# A minibinder for segregation and condensation protein B

The target was segregation and condensation protein B from Oceanobacillus iheyensis.

Target sequence: MNMNEFKGVIEGLLFASGDEGVTAKQLSKILDIGLDTVEHILEELRFEYEREDRGLMIIQSNNIFHLATKPEHSSYFKRLIDSPRTSKMSQAALETLAIIAYRQPITRAEIDEIRGVRSERPVQTLITRNLIEETGRKDTVGRPVLFQTSKEFLTFFGLATLDDLPPLPENIDPDKEEREADLFFERFQDEV

Starting binder sequence: SEEIRIVQRQLLEQFAEVFMNLKHQMRVVRKLRRRAENGDNDEDRRRRLERRMREAKKEKGEILEIIGDLLNIIEDLVREERERRARDN

Here is the predicted structure of the unmutated complex.
Amino acid sequence: MNMNEFKGVIEGLLFASGDEGVTAKQLSKILDIGLDTVEHILEELRFEYEREDRGLMIIQSNNIFHLATKPEHSSYFKRLIDSPRTSKMSQAALETLAIIAYRQPITRAEIDEIRGVRSERPVQTLITRNLIEETGRKDTVGRPVLFQTSKEFLTFFGLATLDDLPPLPENIDPDKEEREADLFFERFQDEV
Amino acid sequence: SEEIRIVQRQLLEQFAEVFMNLKHQMRVVRKLRRRAENGDNDEDRRRRLERRMREAKKEKGEILEIIGDLLNIIEDLVREERERRARDN
Repeated sequence: MNMNEFKGVIEGLLFASGDEGVTAKQLSKILDIGLDTVEHILEELRFEYEREDRGLMIIQSNNIFHLATKPEHSSYFKRLIDSPRTSKMSQAALETLAIIAYRQPITRAEIDEIRGVRSERPVQTLITRNLIEETGRKDTVGRPVLFQTSKEFLTFFGLATLDDLPPLPENIDPDKEEREADLFFERFQDEV
Repeated sequence: SEEIRIVQRQLLEQFAEVFMNLKHQMRVVRKLRRRAENGDNDEDRRRRLERRMREAKKEKGEILEIIGDLLNIIEDLVREERERRARDN
């Protein structure tokens, strides 16, 4: 008599578990109901999601169940990702994106060094917006994750390849220029 | 559209400016660190370097505001193009 309630709770647990998903055994334990009952409810939910007016589906891989969007709707979700989602990004996130664009592949610690502050949240924001992605691990102590810009970055900025990024100016050494100016002023101070 | 491509190019140029500003800040920090390690007592030089840090941080903020404005322009242009196509349907 609480079958509809169990179905609703299972749906909520599938949503909350995200990409990690849950097993029928975990659901059985959480709800304190039989494994066969959980599997029956999961099949009912799967059948209900097959309706044309539902946007979600249940995926099973081995014993793990999770929610996903339907493949036939992928063009609509691509439009969401391709929209200018960066319009409300913080200055910290935009700054971090610029660093990754020009220094990829790069670790978070290296980003922190350039920024002078911690970058955990800006990096997570960029991952969530699909503007950057993980691209391996650096071959150093700790084997930290490396980041790079995504294919979505290229599409959003109208680039065919990363080689199309504006080149950085390289003909001026600001340190040398500043040092020479300082020496010039020091000499003139003594002449009066 | 051509309008979108122009704004995208301007946006990428501003990203390059942000990165060059950050390189400048790193250079100033390195100079301050080296002078401290060498026991250099030139207070006027130190004050000039600290002023340059403050100015660079202000300039970075201004560039990042321009980037935000360009992103809003791109969003508006994409919306206008989508609405135009819907009307031409």

All structures and effects described here were predicted by modeling, and none was tested in an experiment.

## The margins of the two binder helices

The first design made the replacement N72Y in binder helix 2. The resulting complex was predicted to be about as tight as that of the parent sequence, meaning the best binder so far, here the starting one. Neither asparagine nor tyrosine made lasting contact with the target, so the added ring apparently had little to bury itself against. It was not kept.

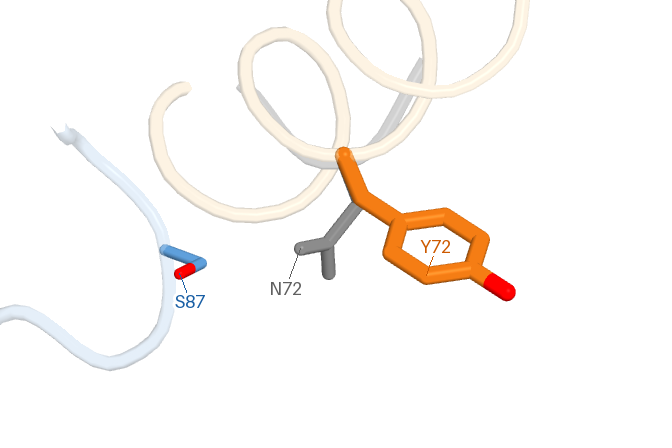
Binder replacement N72Y beside target S87, with the old side chain in gray, the new one in orange and the target residue in blue. Each close-up shows one of several predicted models, with close polar atoms joined by dashes; the text goes by what most predictions agree on, which may be fewer bonds.

The E13I and D42R double mutant was expected to bind much as the parent sequence did, and was set aside. Binder position 13, in helix 1, only grazed target P166 whether it held glutamate or isoleucine. Position 42, in a binder loop, had no stable partner with either charge.

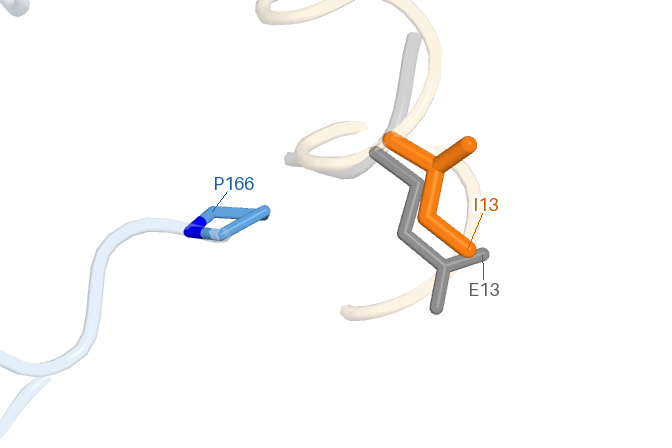
Binder replacement E13I beside target P166.

The binder bearing A16R, F19H and R35M, all in helix 1, was predicted to engage the target about as tightly as the parent sequence. Binder A16 had touched only target Y102, whereas R16 also reached P166 and L168 and hydrogen-bonded to the backbone of P167. Binder H19 kept the phenylalanine's contacts with target Y102, R103 and L168 but lost I99, and position 35 stayed out of contact. A gain may have offset a loss, or each effect may have been small. The parent sequence was retained.

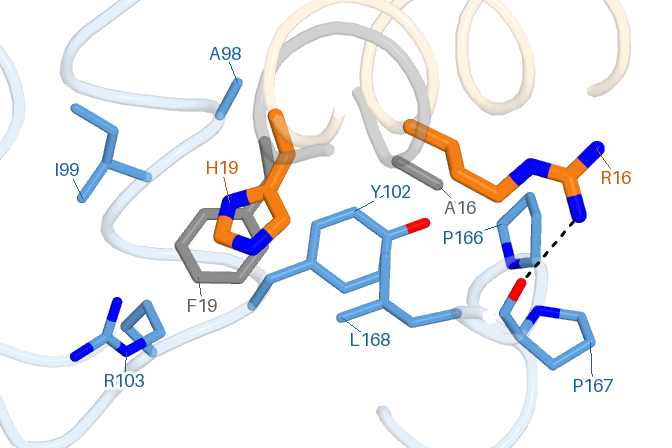
Binder replacements F19H and A16R among target I99, Y102, R103, P166, P167 and L168.

When G61L and E75N were modeled in helix 2, the stability of the complex was essentially unaffected, and neither was kept. Binder L61, like the glycine, merely brushed target Q91. Binder E75 had touched target P84 and hydrogen-bonded to S87, while N75 bonded to T86 instead, plausibly an even trade of polar contacts along one loop.

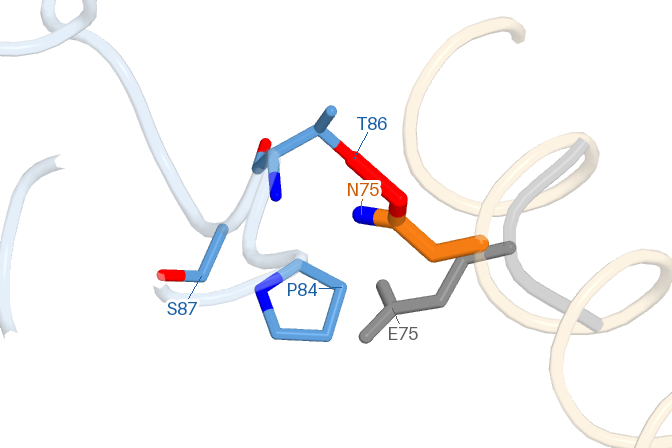
Binder replacement E75N with target P84, T86 and S87.

## The target's hydrophobic patches and their borders

Swapping in L11M and R52Y was predicted to leave a slightly weaker binder, so the parent sequence stood. In helix 1, binder M11 lay against target F157 as the leucine had. In helix 2, binder Y52 exchanged the arginine's salt bridge to target E178 for contacts with F184, F185 and F188. The new aromatic contacts brought no net benefit, but the lost bridge was a doubtful explanation, since it had also vanished in the third design without a penalty.

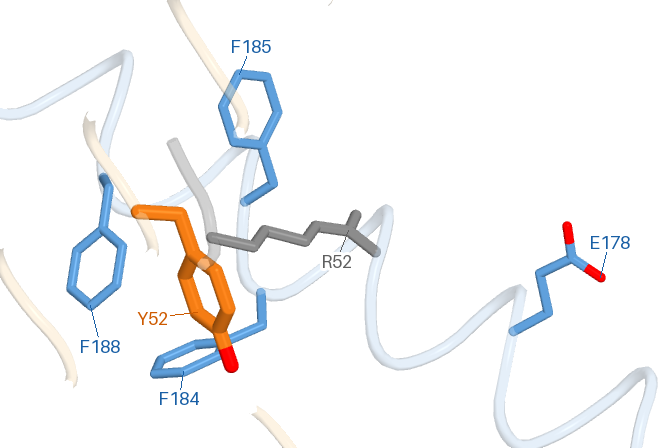
Binder replacement R52Y with target E178, F184, F185 and F188.

The complex formed with the binder bearing L11I, F15L and L64F was computed to be slightly looser than with the parent sequence. Binder I11 still met target F157, and F64 in helix 2 still met Q91, L94 and E95. Binder L15 in helix 1 kept target A98 and F157 but touched L94 in place of L97, and the binder shifted on the target. Removing a ring from one helix and adding one to the other may have disturbed their joint fit, although no single replacement could be blamed. The design was dropped.

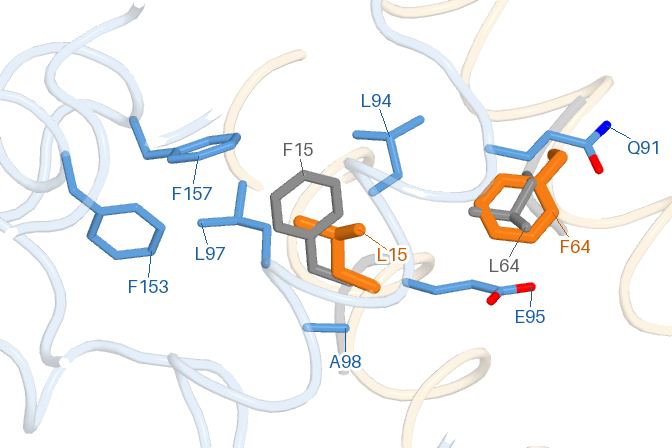
Binder replacements F15L and L64F among target Q91, L94, E95, L97, A98 and F157.

The R34T mutant was expected to bind about as avidly as the parent sequence, and was not carried forward. This binder position, late in helix 1, had no persistent target contact before or after, which probably explained why its charge was dispensable.

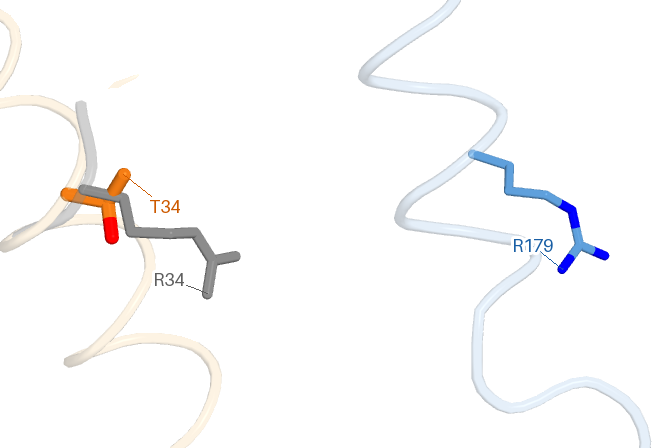
Binder replacement R34T with target R179.

The binder bearing L11I, A16R and K23E, all in helix 1, was predicted to engage the target more tightly, and it became the parent sequence. Binder I11 preserved the contact with target F157. Binder R16 again extended beyond target Y102 to P166, L168 and the backbone of P167, a surface suited to arginine's long aliphatic stem and hydrogen-bonding tip. Binder K23 had grazed the like-charged target R103, whereas E23 formed a salt bridge with it.

The charge reversal offered an attractive explanation, because the other replacements had each appeared in designs that brought no gain. It was never tested alone, however, so the credit belonged to the combination.

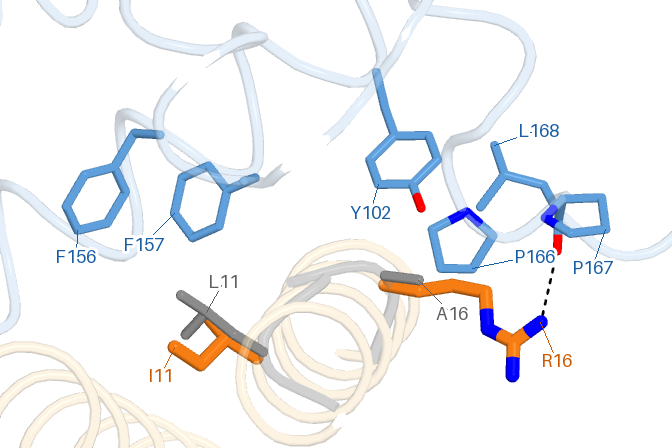
Binder replacements A16R and L11I with target Y102, F156, F157, P166, P167 and L168.

When Q8V and L64R were modeled on this new parent sequence, the complex was greatly destabilized, and both were rejected. No reliable binding arrangement emerged, so only the old contacts could be interpreted. Binder Q8, in helix 1, had touched target F157 and hydrogen-bonded to the backbone of F156, a bond that a valine side chain cannot make. Binder L64 had rested against target Q91, L94 and E95, where arginine may have forced a charge against nonpolar L94. Either change, or both, could have been responsible.

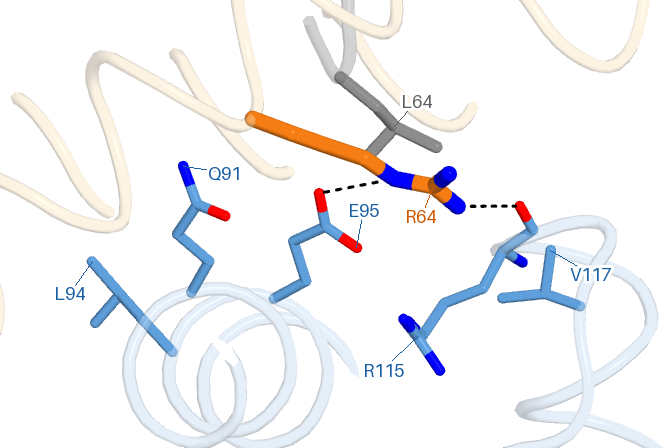
Binder replacement L64R with target Q91, L94, E95, R115 and V117.

## The charged rim and neighboring surfaces

Swapping in E55M was predicted to leave an equally good binder, and the parent sequence was unchanged. The glutamate in binder helix 2 had no regular partner, and methionine only skimmed target F185, presumably burying too little surface to matter.

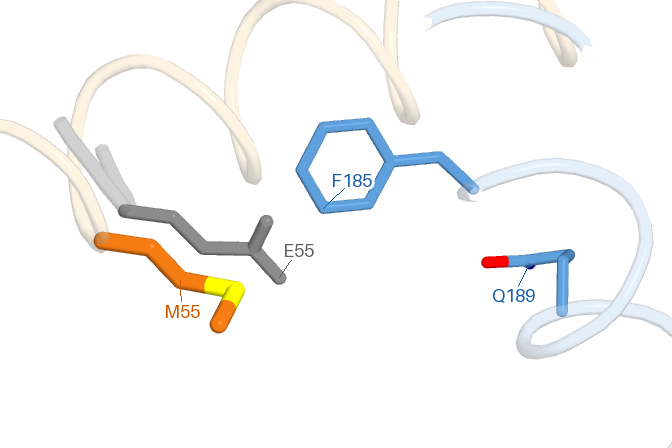
Binder replacement E55M near target F185 and Q189.

The modeled complex of the binder bearing F19H and V28I was likely no different in strength from that of the parent sequence. Binder H19 again lost target I99 while keeping Y102 and L168, and this time it hydrogen-bonded to R103. Farther along helix 1, binder I28 made only a glancing contact with target E178, where valine had made no steady one. The hydrogen bond may have compensated for lost hydrophobic contact. Neither replacement was kept.

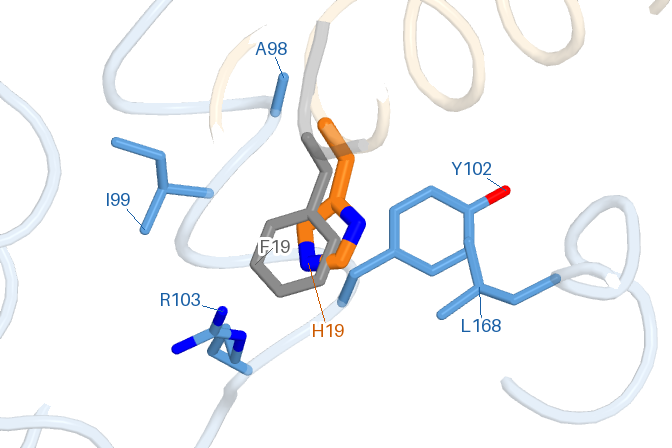
Binder replacement F19H among target A98, I99, Y102, R103 and L168.

The V29R mutant was expected to bind slightly more avidly, and it became the parent sequence. Valine at this helix 1 position had made no lasting contact, but the longer arginine hydrogen-bonded to the backbones of target E113 and I114 and lay against G116. Carbonyl groups at the end of a helix often lack partners, and arginine is well suited to supply them. A salt bridge also appeared between binder R30 and target E113, while binder L22 lost contact with target I114. Because the replacement was made alone, the small gain could be assigned to it.

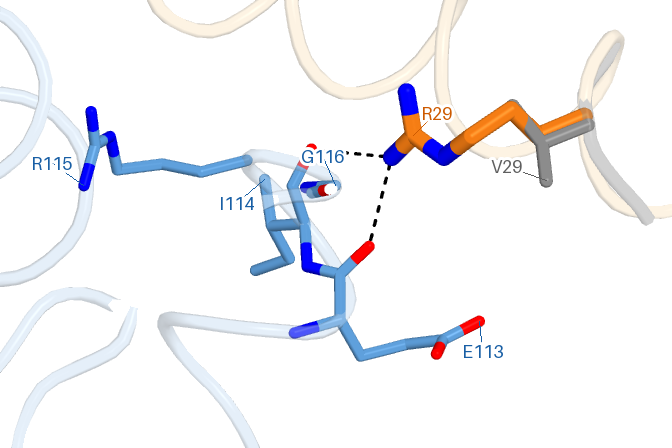
Binder replacement V29R with target E113, I114, R115 and G116, the old binder superimposed on the new pose.

The binder bearing N72D was predicted to engage the target about as tightly as the parent sequence, and was set aside. The asparagine in helix 2 had only brushed target S87 and K88, and aspartate held no contact. As with the earlier tyrosine, the position appeared to contribute little.

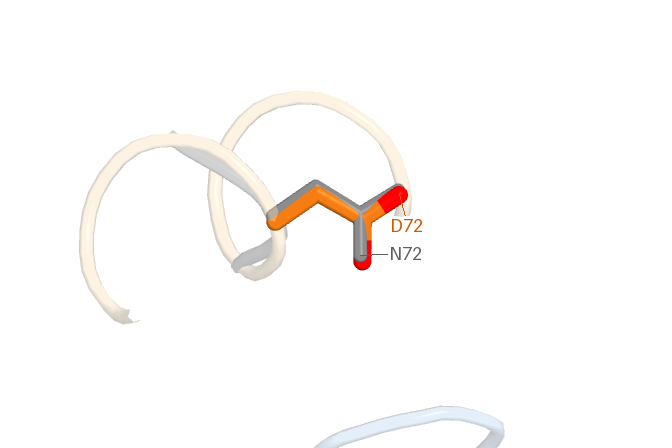
Binder replacement N72D, with the old binder superimposed on the new pose and no target residue near enough to draw.

When R45Y was modeled in helix 2, the complex was about as stable as before, and the arginine was retained. Its salt bridge to target D182 gave way to a hydrogen bond from tyrosine to the same residue. That bridge had also disappeared in several neutral designs, suggesting that it carried little weight.

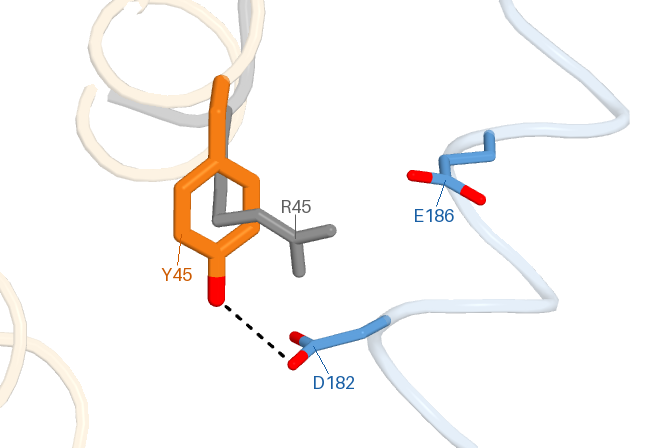
Binder replacement R45Y with target D182 and E186.

Swapping in K31N, E83K and N89W was predicted to leave binding much the same, and none was carried forward. In helix 1, binder K31 had formed a salt bridge with target E178, which asparagine scarcely reached. Binder positions 83, late in helix 2, and 89, at the chain's end, stayed clear of the target. The result again suggested that individual bridges to this acidic stretch were expendable.

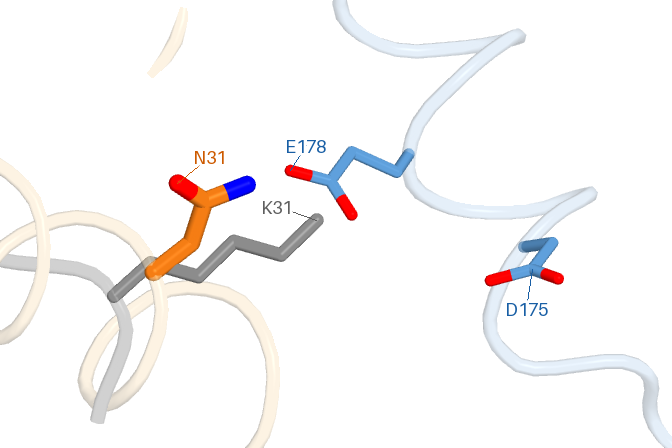
Binder replacement K31N with target D175 and E178.

## The surfaces around target A98 and F156

The complex formed with the binder bearing V18L and I74H was computed to be slightly tighter than with the parent sequence, and both replacements were kept. In helix 1, binder V18 had touched target A98, and the longer leucine reached E95 as well. In helix 2, binder H74 settled against target F156, where isoleucine had made no stable contact. Neighboring binder F19 also gained contact with target A98. Fuller packing and a ring-to-ring contact were both plausible contributors, but their effects were not separated.

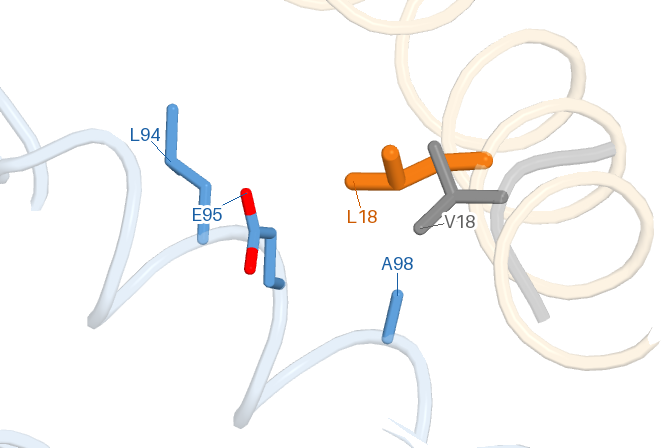
Binder replacement V18L with target L94, E95 and A98.

## The interface as a whole

This last design was the best overall. It carried L11I, A16R, V18L, K23E, V29R and I74H, and was predicted to bind far better than the starting sequence.

Final binder sequence: SEEIRIVQRQILEQFRELFMNLEHQMRVRRKLRRRAENGDNDEDRRRRLERRMREAKKEKGEILEIIGDLLNIHEDLVREERERRARDN

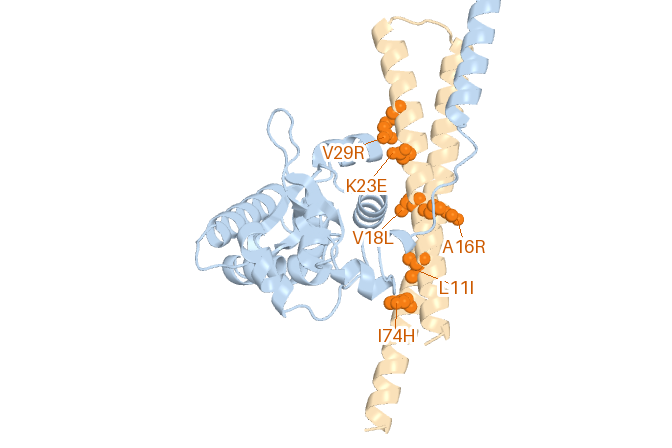
The whole final complex, with the target in pale blue, the binder in pale orange and the side chains that differ from the start as orange spheres.

The predictions favored a hydrophobic face spanning both binder helices. On helix 1, I11, L12, F15, L18, F19, M20 and L22 covered the target surface around L97, A98, I99, Y102, F157 and L168. On helix 2, L64, I67 and L71 met target L94, while the ring of H74 met target F156.

Around this face, the favored designs had polar side chains with specific partners: glutamine at binder position 8 for the backbone of target F156, arginine at 16 for the backbone of P167, glutamate at 23 for R103, and arginine at 29 for the backbones of E113 and I114. Only the last was shown to help the predicted binding on its own.

The predictions argued most strongly against combining Q8V with L64R, and mildly against L11M with R52Y or L11I with F15L and L64F, so keeping binder Q8, F15 and L64 was the cautious choice. They offered little reward for altering positions with faint or absent contacts, such as binder 34, 55 and 72, or for reworking individual salt bridges to target E178 and D182.